# Mutational analysis of a nanobody against a 4Fe-4S Mo/W bis-MGD-type domain-containing protein

The target was a 4Fe-4S Mo/W bis-MGD-type domain-containing protein from the Terrabacteria group.

Target sequence: MSSNERKVTCLVCPRGCIMTVTSDLKVSGNFCARGIPYALQEVKEPKRNLTYVVKVAGKETPLPVRTDEMIAKHLIPEVVKILRQTVVQAPVAFNAVIIENVLGTGVNIISSAELK

Starting nanobody sequence: QVQLVETGGGLVQPGGSLRLSCTASGFTFHHYMMNWVRQAPGKGLEWLSRINSLGDKIKYADSVKGRFTISRDNAKNTLYLQMNSLQPDDTAVYFCAREPQYTIYSKEAFDSWGQGTQVTVSS

All structures were computed, and every effect on binding is a prediction rather than a measurement.

## 1. H31Y

The first mutant placed tyrosine at position 31 of the binder's CDR1 (numbering is sequential along each chain). The original His31 lay against target Glu78 and Leu103, and its backbone hydrogen-bonded to that of Gly104.

H31Y ranked better than the starting design and was carried forward. Tyr31 preserved these contacts and also reached Leu75 in a target helix. The larger ring probably covered more of the nonpolar surface formed by Leu75 and Leu103.

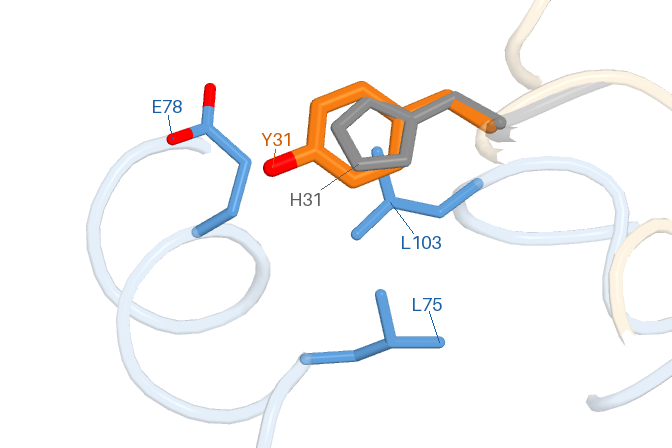
H31Y beside target Leu75, Glu78 and Leu103, with the old side chain in gray, the new one in orange and target residues in blue. Only one of the repeated predictions is pictured each time, with dashes for its possible hydrogen bonds; the text follows the consensus of the predictions, so the two can differ.

## 2. Y32H

The neighbouring binder residue, Tyr32, which only grazed target Leu103 and Gly104, was changed to histidine. Predicted affinity increased, and the mutation was retained.

His32 was just as peripheral, but binder Glu99 in CDR3 gained a hydrogen bond to target Asn101. The benefit may have been indirect, with the smaller ring allowing CDR3 to settle differently.

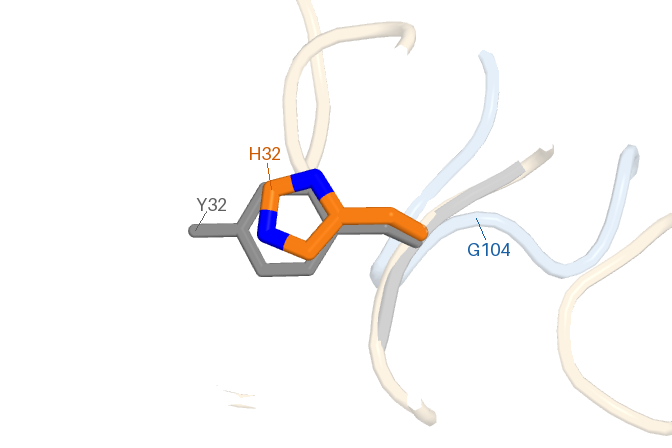
Y32H shown with target Gly104.

## 3. S53Y

Tyrosine replaced Ser53 in the binder's CDR2. The serine sat against target Gly104 and hydrogen-bonded to the backbone of Leu103 and Gly104.

This mutant ranked far worse than the best design so far, and serine was kept. No reliable binding pose emerged. A bulky ring probably could not fit where serine had approached the target's main chain so closely.

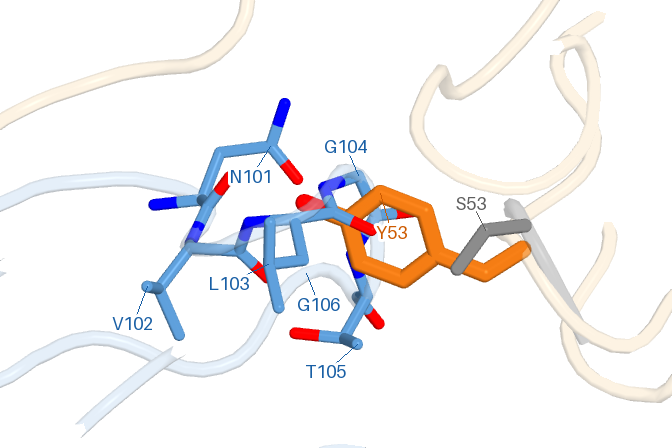
S53Y laid onto the earlier design's pose, with target residues Asn101 to Gly106.

## 4. Y31Q

Binder Tyr31, which rested on target Leu75, Glu78 and Leu103, was exchanged for glutamine. Predicted affinity decreased sharply, so the mutation was dropped.

The complex could not be modelled with confidence. Glutamine can form hydrogen bonds, but it lacks the flat ring shared by histidine and tyrosine, which suggested that this patch depended on aromatic packing.

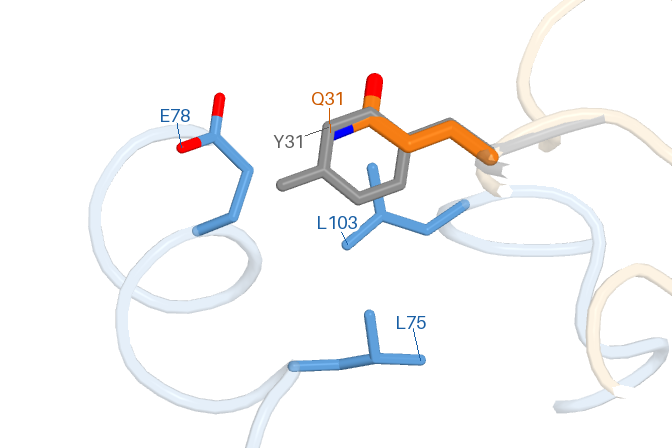
Y31Q superimposed on the earlier design's pose, with target Leu75, Glu78 and Leu103.

## 5. Y31G

Glycine at binder position 31 removed the side chain that contacted target Leu75, Glu78 and Leu103. The mutant was expected to be a much weaker binder, and Tyr31 stayed.

Its placement on the target was uncertain. Glycine could in principle still make the backbone bond to target Gly104, so lost packing, perhaps with a more flexible CDR1, was the likelier cause.

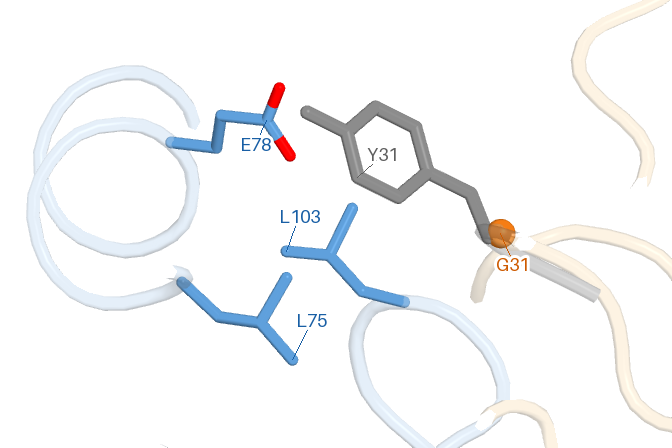
Y31G shown with target Leu75, Glu78 and Leu103.

## 6. Y105G

Binder Tyr105, a CDR3 residue with no persistent target contact, was reduced to glycine. The mutant outperformed the best design so far in silico and took its place.

Gly105 made no lasting contact either, while binder Glu108 now lay near target Glu100, a normally unfavorable pairing of negative charges. The contacts therefore did not explain the gain.

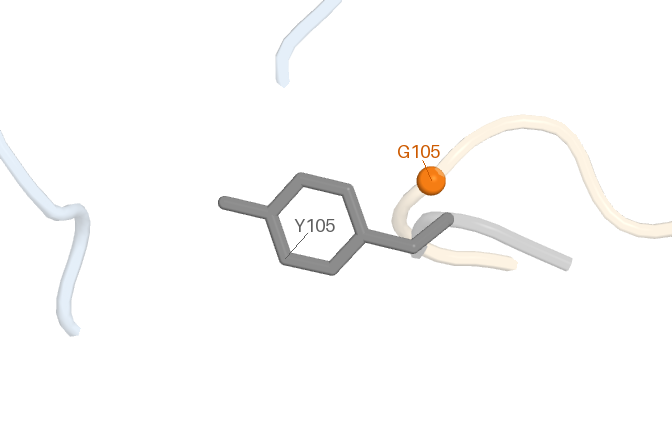
Y105G, with no target residue close enough to be drawn.

## 7. E99L+E108L

Two glutamates in the binder's CDR3 became leucines. Glu99 had hydrogen-bonded to target Asn101, and Glu108 had sat near the like-charged Glu100 on a target strand.

The double mutant ranked better, and both mutations were carried forward. Leu99 only brushed Asn101, whereas Leu108 packed against Glu100 and Asn101. Binder Pro100 gained a backbone hydrogen bond to Asn101 and binder Ile104 regained its packing on target Ile99, although binder Lys57 lost a hydrogen bond to the backbone of target Gly106. Exchanging charge repulsion for packing plausibly helped, but neither mutation was tested alone.

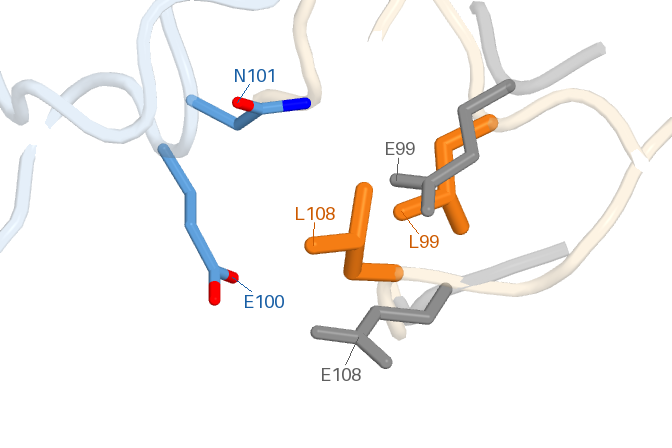
E99L+E108L shown with target Glu100 and Asn101.

## 8. S53D+L54Q

Aspartate and glutamine replaced adjacent residues in the binder's CDR2. Ser53 had hydrogen-bonded to the target backbone at Leu103 and Gly104, while Leu54 made only glancing contact with target Ala72, His74 and Leu75.

The pair underperformed severely in silico and was discarded. No dependable pose was obtained. A carboxylate pressed against backbone carbonyls could be costly, although a contribution from L54Q could not be excluded.

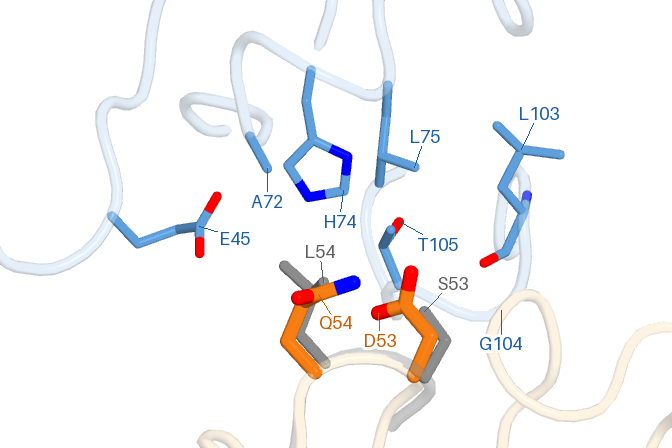
S53D+L54Q laid onto the earlier design's pose, with target Glu45, Ala72, His74, Leu75 and Leu103 to Thr105.

## 9. M33S

Serine was substituted for Met33, a binder CDR1 residue that leaned on target Gly104. Predicted affinity decreased, and methionine was retained.

Ser33 hydrogen-bonded to target Asn101 and the Gly104 backbone, and binder Lys57 recovered its bond to target Gly106. However, binder Pro100 lost its bond to Asn101, and binder Leu108 no longer packed against target Glu100. The new polar contacts apparently did not repay these losses, perhaps because such bonds largely replace ones already made with water.

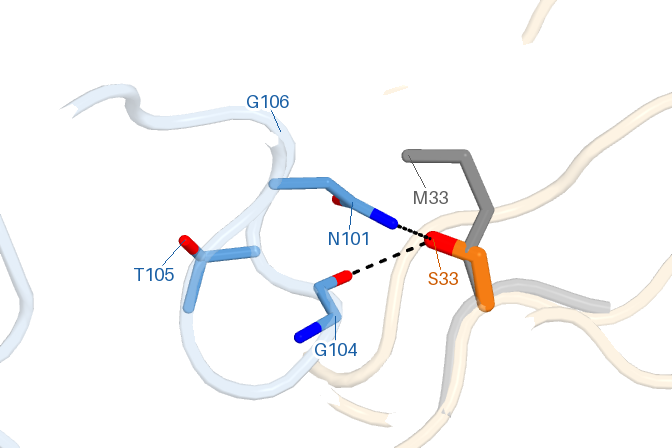
M33S shown with target Asn101, Gly104, Thr105 and Gly106.

## 10. N52Y

Binder Asn52 in CDR2, which lay against target Thr105 and hydrogen-bonded to its backbone, was changed to tyrosine. The mutant ranked about level with the best design so far and was not adopted.

Tyr52 gave up the hydrogen bond but covered both Thr105 and Gly106, and binder Met33 gained contact with target Asn101. The added packing seemed to offset the lost bond.

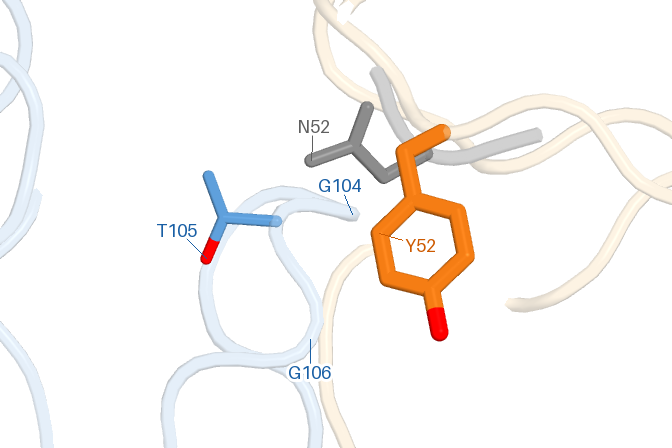
N52Y shown with target Gly104, Thr105 and Gly106.

## 11. S53N+L108S

This mutant put asparagine at binder position 53 and serine at 108. Ser53 had bonded to the backbone of target Leu103 and Gly104, and Leu108 had rested on target Glu100 and Asn101.

It was expected to be a weaker binder and was set aside. Asn53 kept much of serine's bonding and added contact with target Thr105, but lost the side-chain bond to Gly104. Ser108 scarcely reached Glu100. Binder Gln101 gained packing on target Leu103, while binder Pro100 and Ile104 lost their respective contacts with target Asn101 and Ile99. Either a poorer CDR2 fit or a loosened CDR3 could have been responsible.

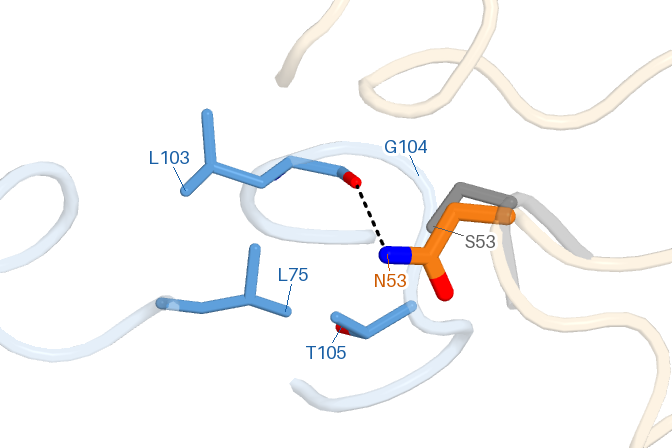
S53N shown with target Leu75, Leu103, Gly104 and Thr105.

## 12. D56Y

Tyrosine replaced binder Asp56, the CDR2 residue that formed a salt bridge with target Lys47. Predicted affinity was essentially unchanged, and aspartate stayed.

Tyr56 packed against Lys47 instead. Lysine has a hydrocarbon stem as well as a charged tip, so contact with a ring may have been worth about as much as the ion pair.

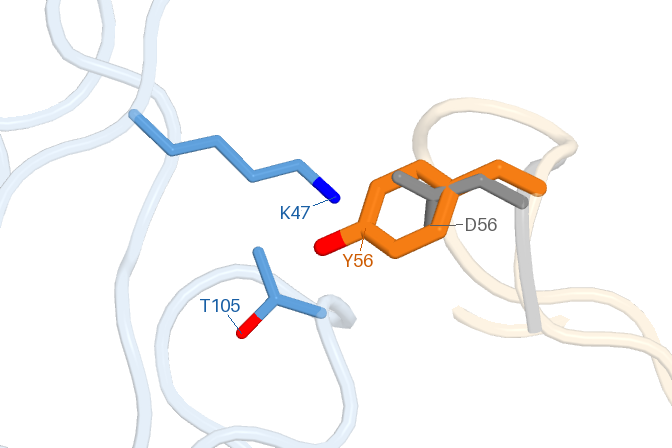
D56Y shown with target Lys47 and Thr105.

## 13. Q101I+L108Y

In the binder's CDR3, Gln101 became isoleucine and Leu108 became tyrosine. Gln101 had paired its backbone with that of target Leu103 and Gly104, and Leu108 had contacted target Glu100 and Asn101.

The combination ranked worse and was not kept. Ile101 preserved the backbone bonds and packed on Leu103, but Tyr108 found no stable contact. Binder Leu54 gained packing on target Ala72, and binder Ser106 a backbone hydrogen bond to Glu100. As with S53N+L108S, binder Pro100 and Ile104 lost their contacts with target Asn101 and Ile99. This shared pattern suggested that Leu108 helped seat CDR3, though neither mutant isolated its role.

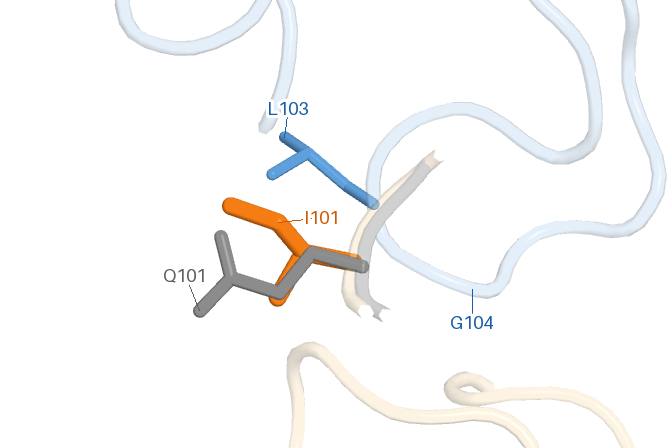
Q101I shown with target Leu103 and Gly104.

## 14. T103H

Binder Thr103 in CDR3, whose backbone hydrogen-bonded to that of target Glu100, was mutated to histidine. The mutant underperformed in silico, leaving threonine in place.

His103 maintained the backbone pairing and added packing on Glu100, but the bond from binder Pro100 to target Asn101 disappeared. Threonine's branched side chain favors an extended backbone and may have held the loop in better register with the target strand.

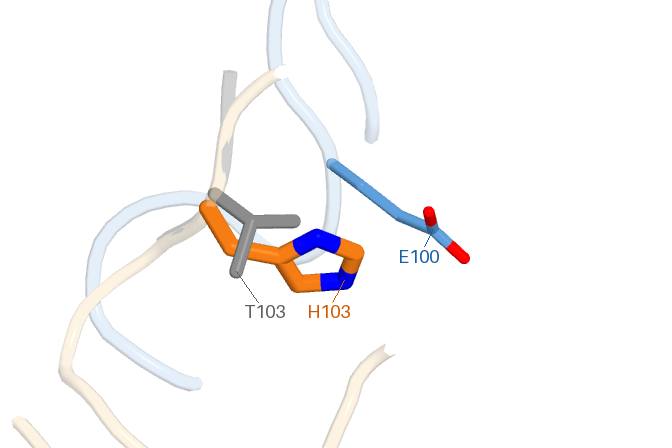
T103H shown with target Glu100.

## 15. D56T

Binder Asp56, the salt-bridge partner of target Lys47, was changed to threonine. The ranking hardly moved, and the mutation was not carried forward.

Thr56 made only a marginal contact with target Glu45. Because no packing on Lys47 replaced the salt bridge here, the simpler reading of both D56T and D56Y was that the bridge contributed little.

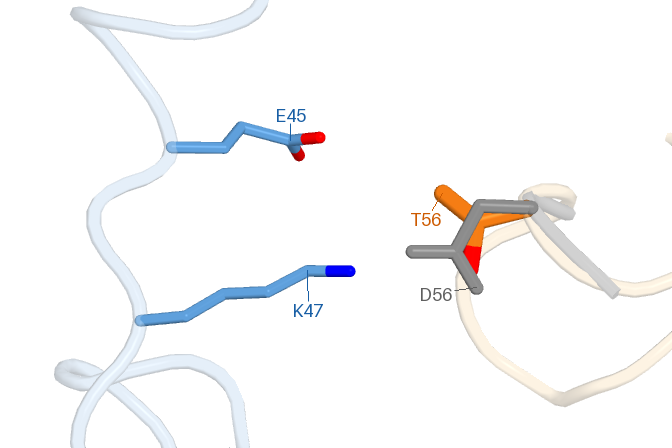
D56T shown with target Glu45 and Lys47.

## 16. S53R

Arginine took the place of binder Ser53, which had nestled against the target backbone at Leu103 and Gly104. A large decrease in predicted affinity followed, and serine was retained.

The mutant could not be placed reliably on the target. Together with S53Y, this pointed to a site with too little room for a large side chain, whether aromatic or charged.

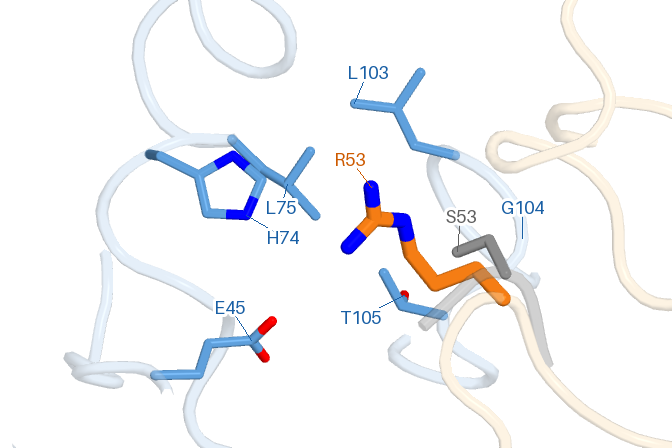
S53R shown with target Glu45, His74, Leu75 and Leu103 to Thr105.

## 17. Y31E

Glutamate replaced binder Tyr31, whose ring lay across target Leu75, Glu78 and Leu103. The mutant ranked far worse than the best design so far and was rejected.

It gave no trustworthy pose. Repulsion from Glu78 may have contributed, but uncharged glutamine and glycine also fared badly, so loss of the ring was the more general explanation.

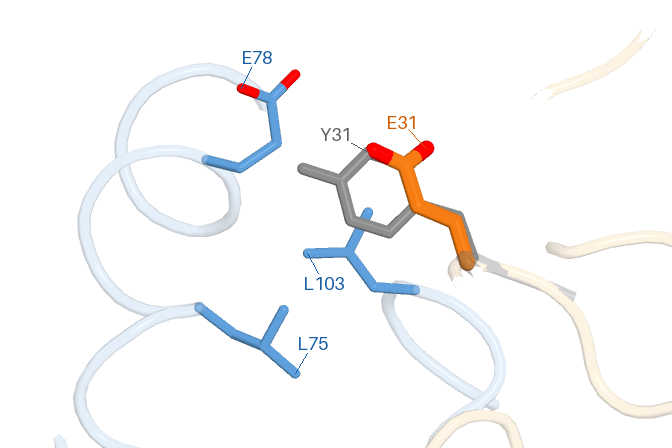
Y31E laid onto the earlier design's pose, with target Leu75, Glu78 and Leu103.

## The best design and the target's preferences

The best design overall was mutant 7, which carried H31Y+Y32H+E99L+Y105G+E108L. It ranked far better than the starting design, and its interface was modelled with confidence.

Final sequence: QVQLVETGGGLVQPGGSLRLSCTASGFTFHYHMMNWVRQAPGKGLEWLSRINSLGDKIKYADSVKGRFTISRDNAKNTLYLQMNSLQPDDTAVYFCARLPQYTIGSKLAFDSWGQGTQVTVSS

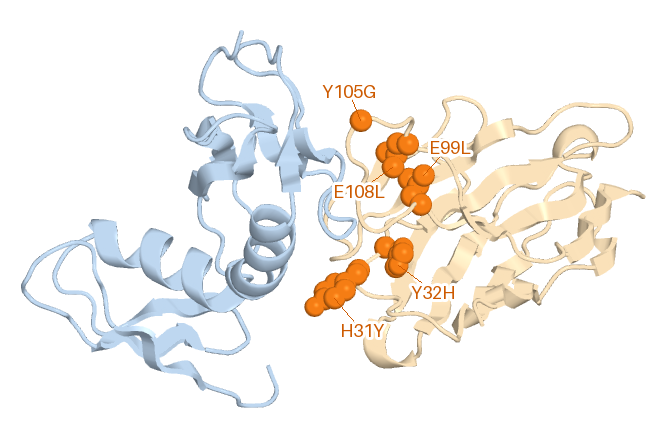
The final complex, with the target in pale blue, the binder in pale orange and side chains that differ from the start as orange spheres.

The predictions favored a binder that followed the target's main chain from Glu100 to Thr105. Binder Tyr31, Asn52, Ser53, Pro100, Gln101 and Thr103 hydrogen-bonded along this stretch, largely to its backbone. Packing surrounded these bonds: binder Tyr31 lay on target Leu75, Glu78 and Leu103, Met33 on target Gly104, Tyr102 on target Ile82 and Ile99, Ile104 on target Ile99, and Leu108 on target Glu100 and Asn101.

The clearest predicted preferences in the binder were an aromatic ring at 31, with tyrosine ahead of histidine, and a small hydrogen-bonding serine at 53. Methionine was favored at 33, threonine at 103, and leucines over glutamates at 99 and 108 as a pair. Histidine at 32 and glycine at 105 helped with little or no direct contact. Positions 52 and 56 tolerated the substitutions tried, while Tyr102, Ile104 and the Lys57 salt bridge to target Glu69 were never varied. The predictions argued against removing the ring at 31, adding bulk or possibly charge at 53, and gaining local contacts at the expense of CDR3's hold on target Ile99 to Asn101.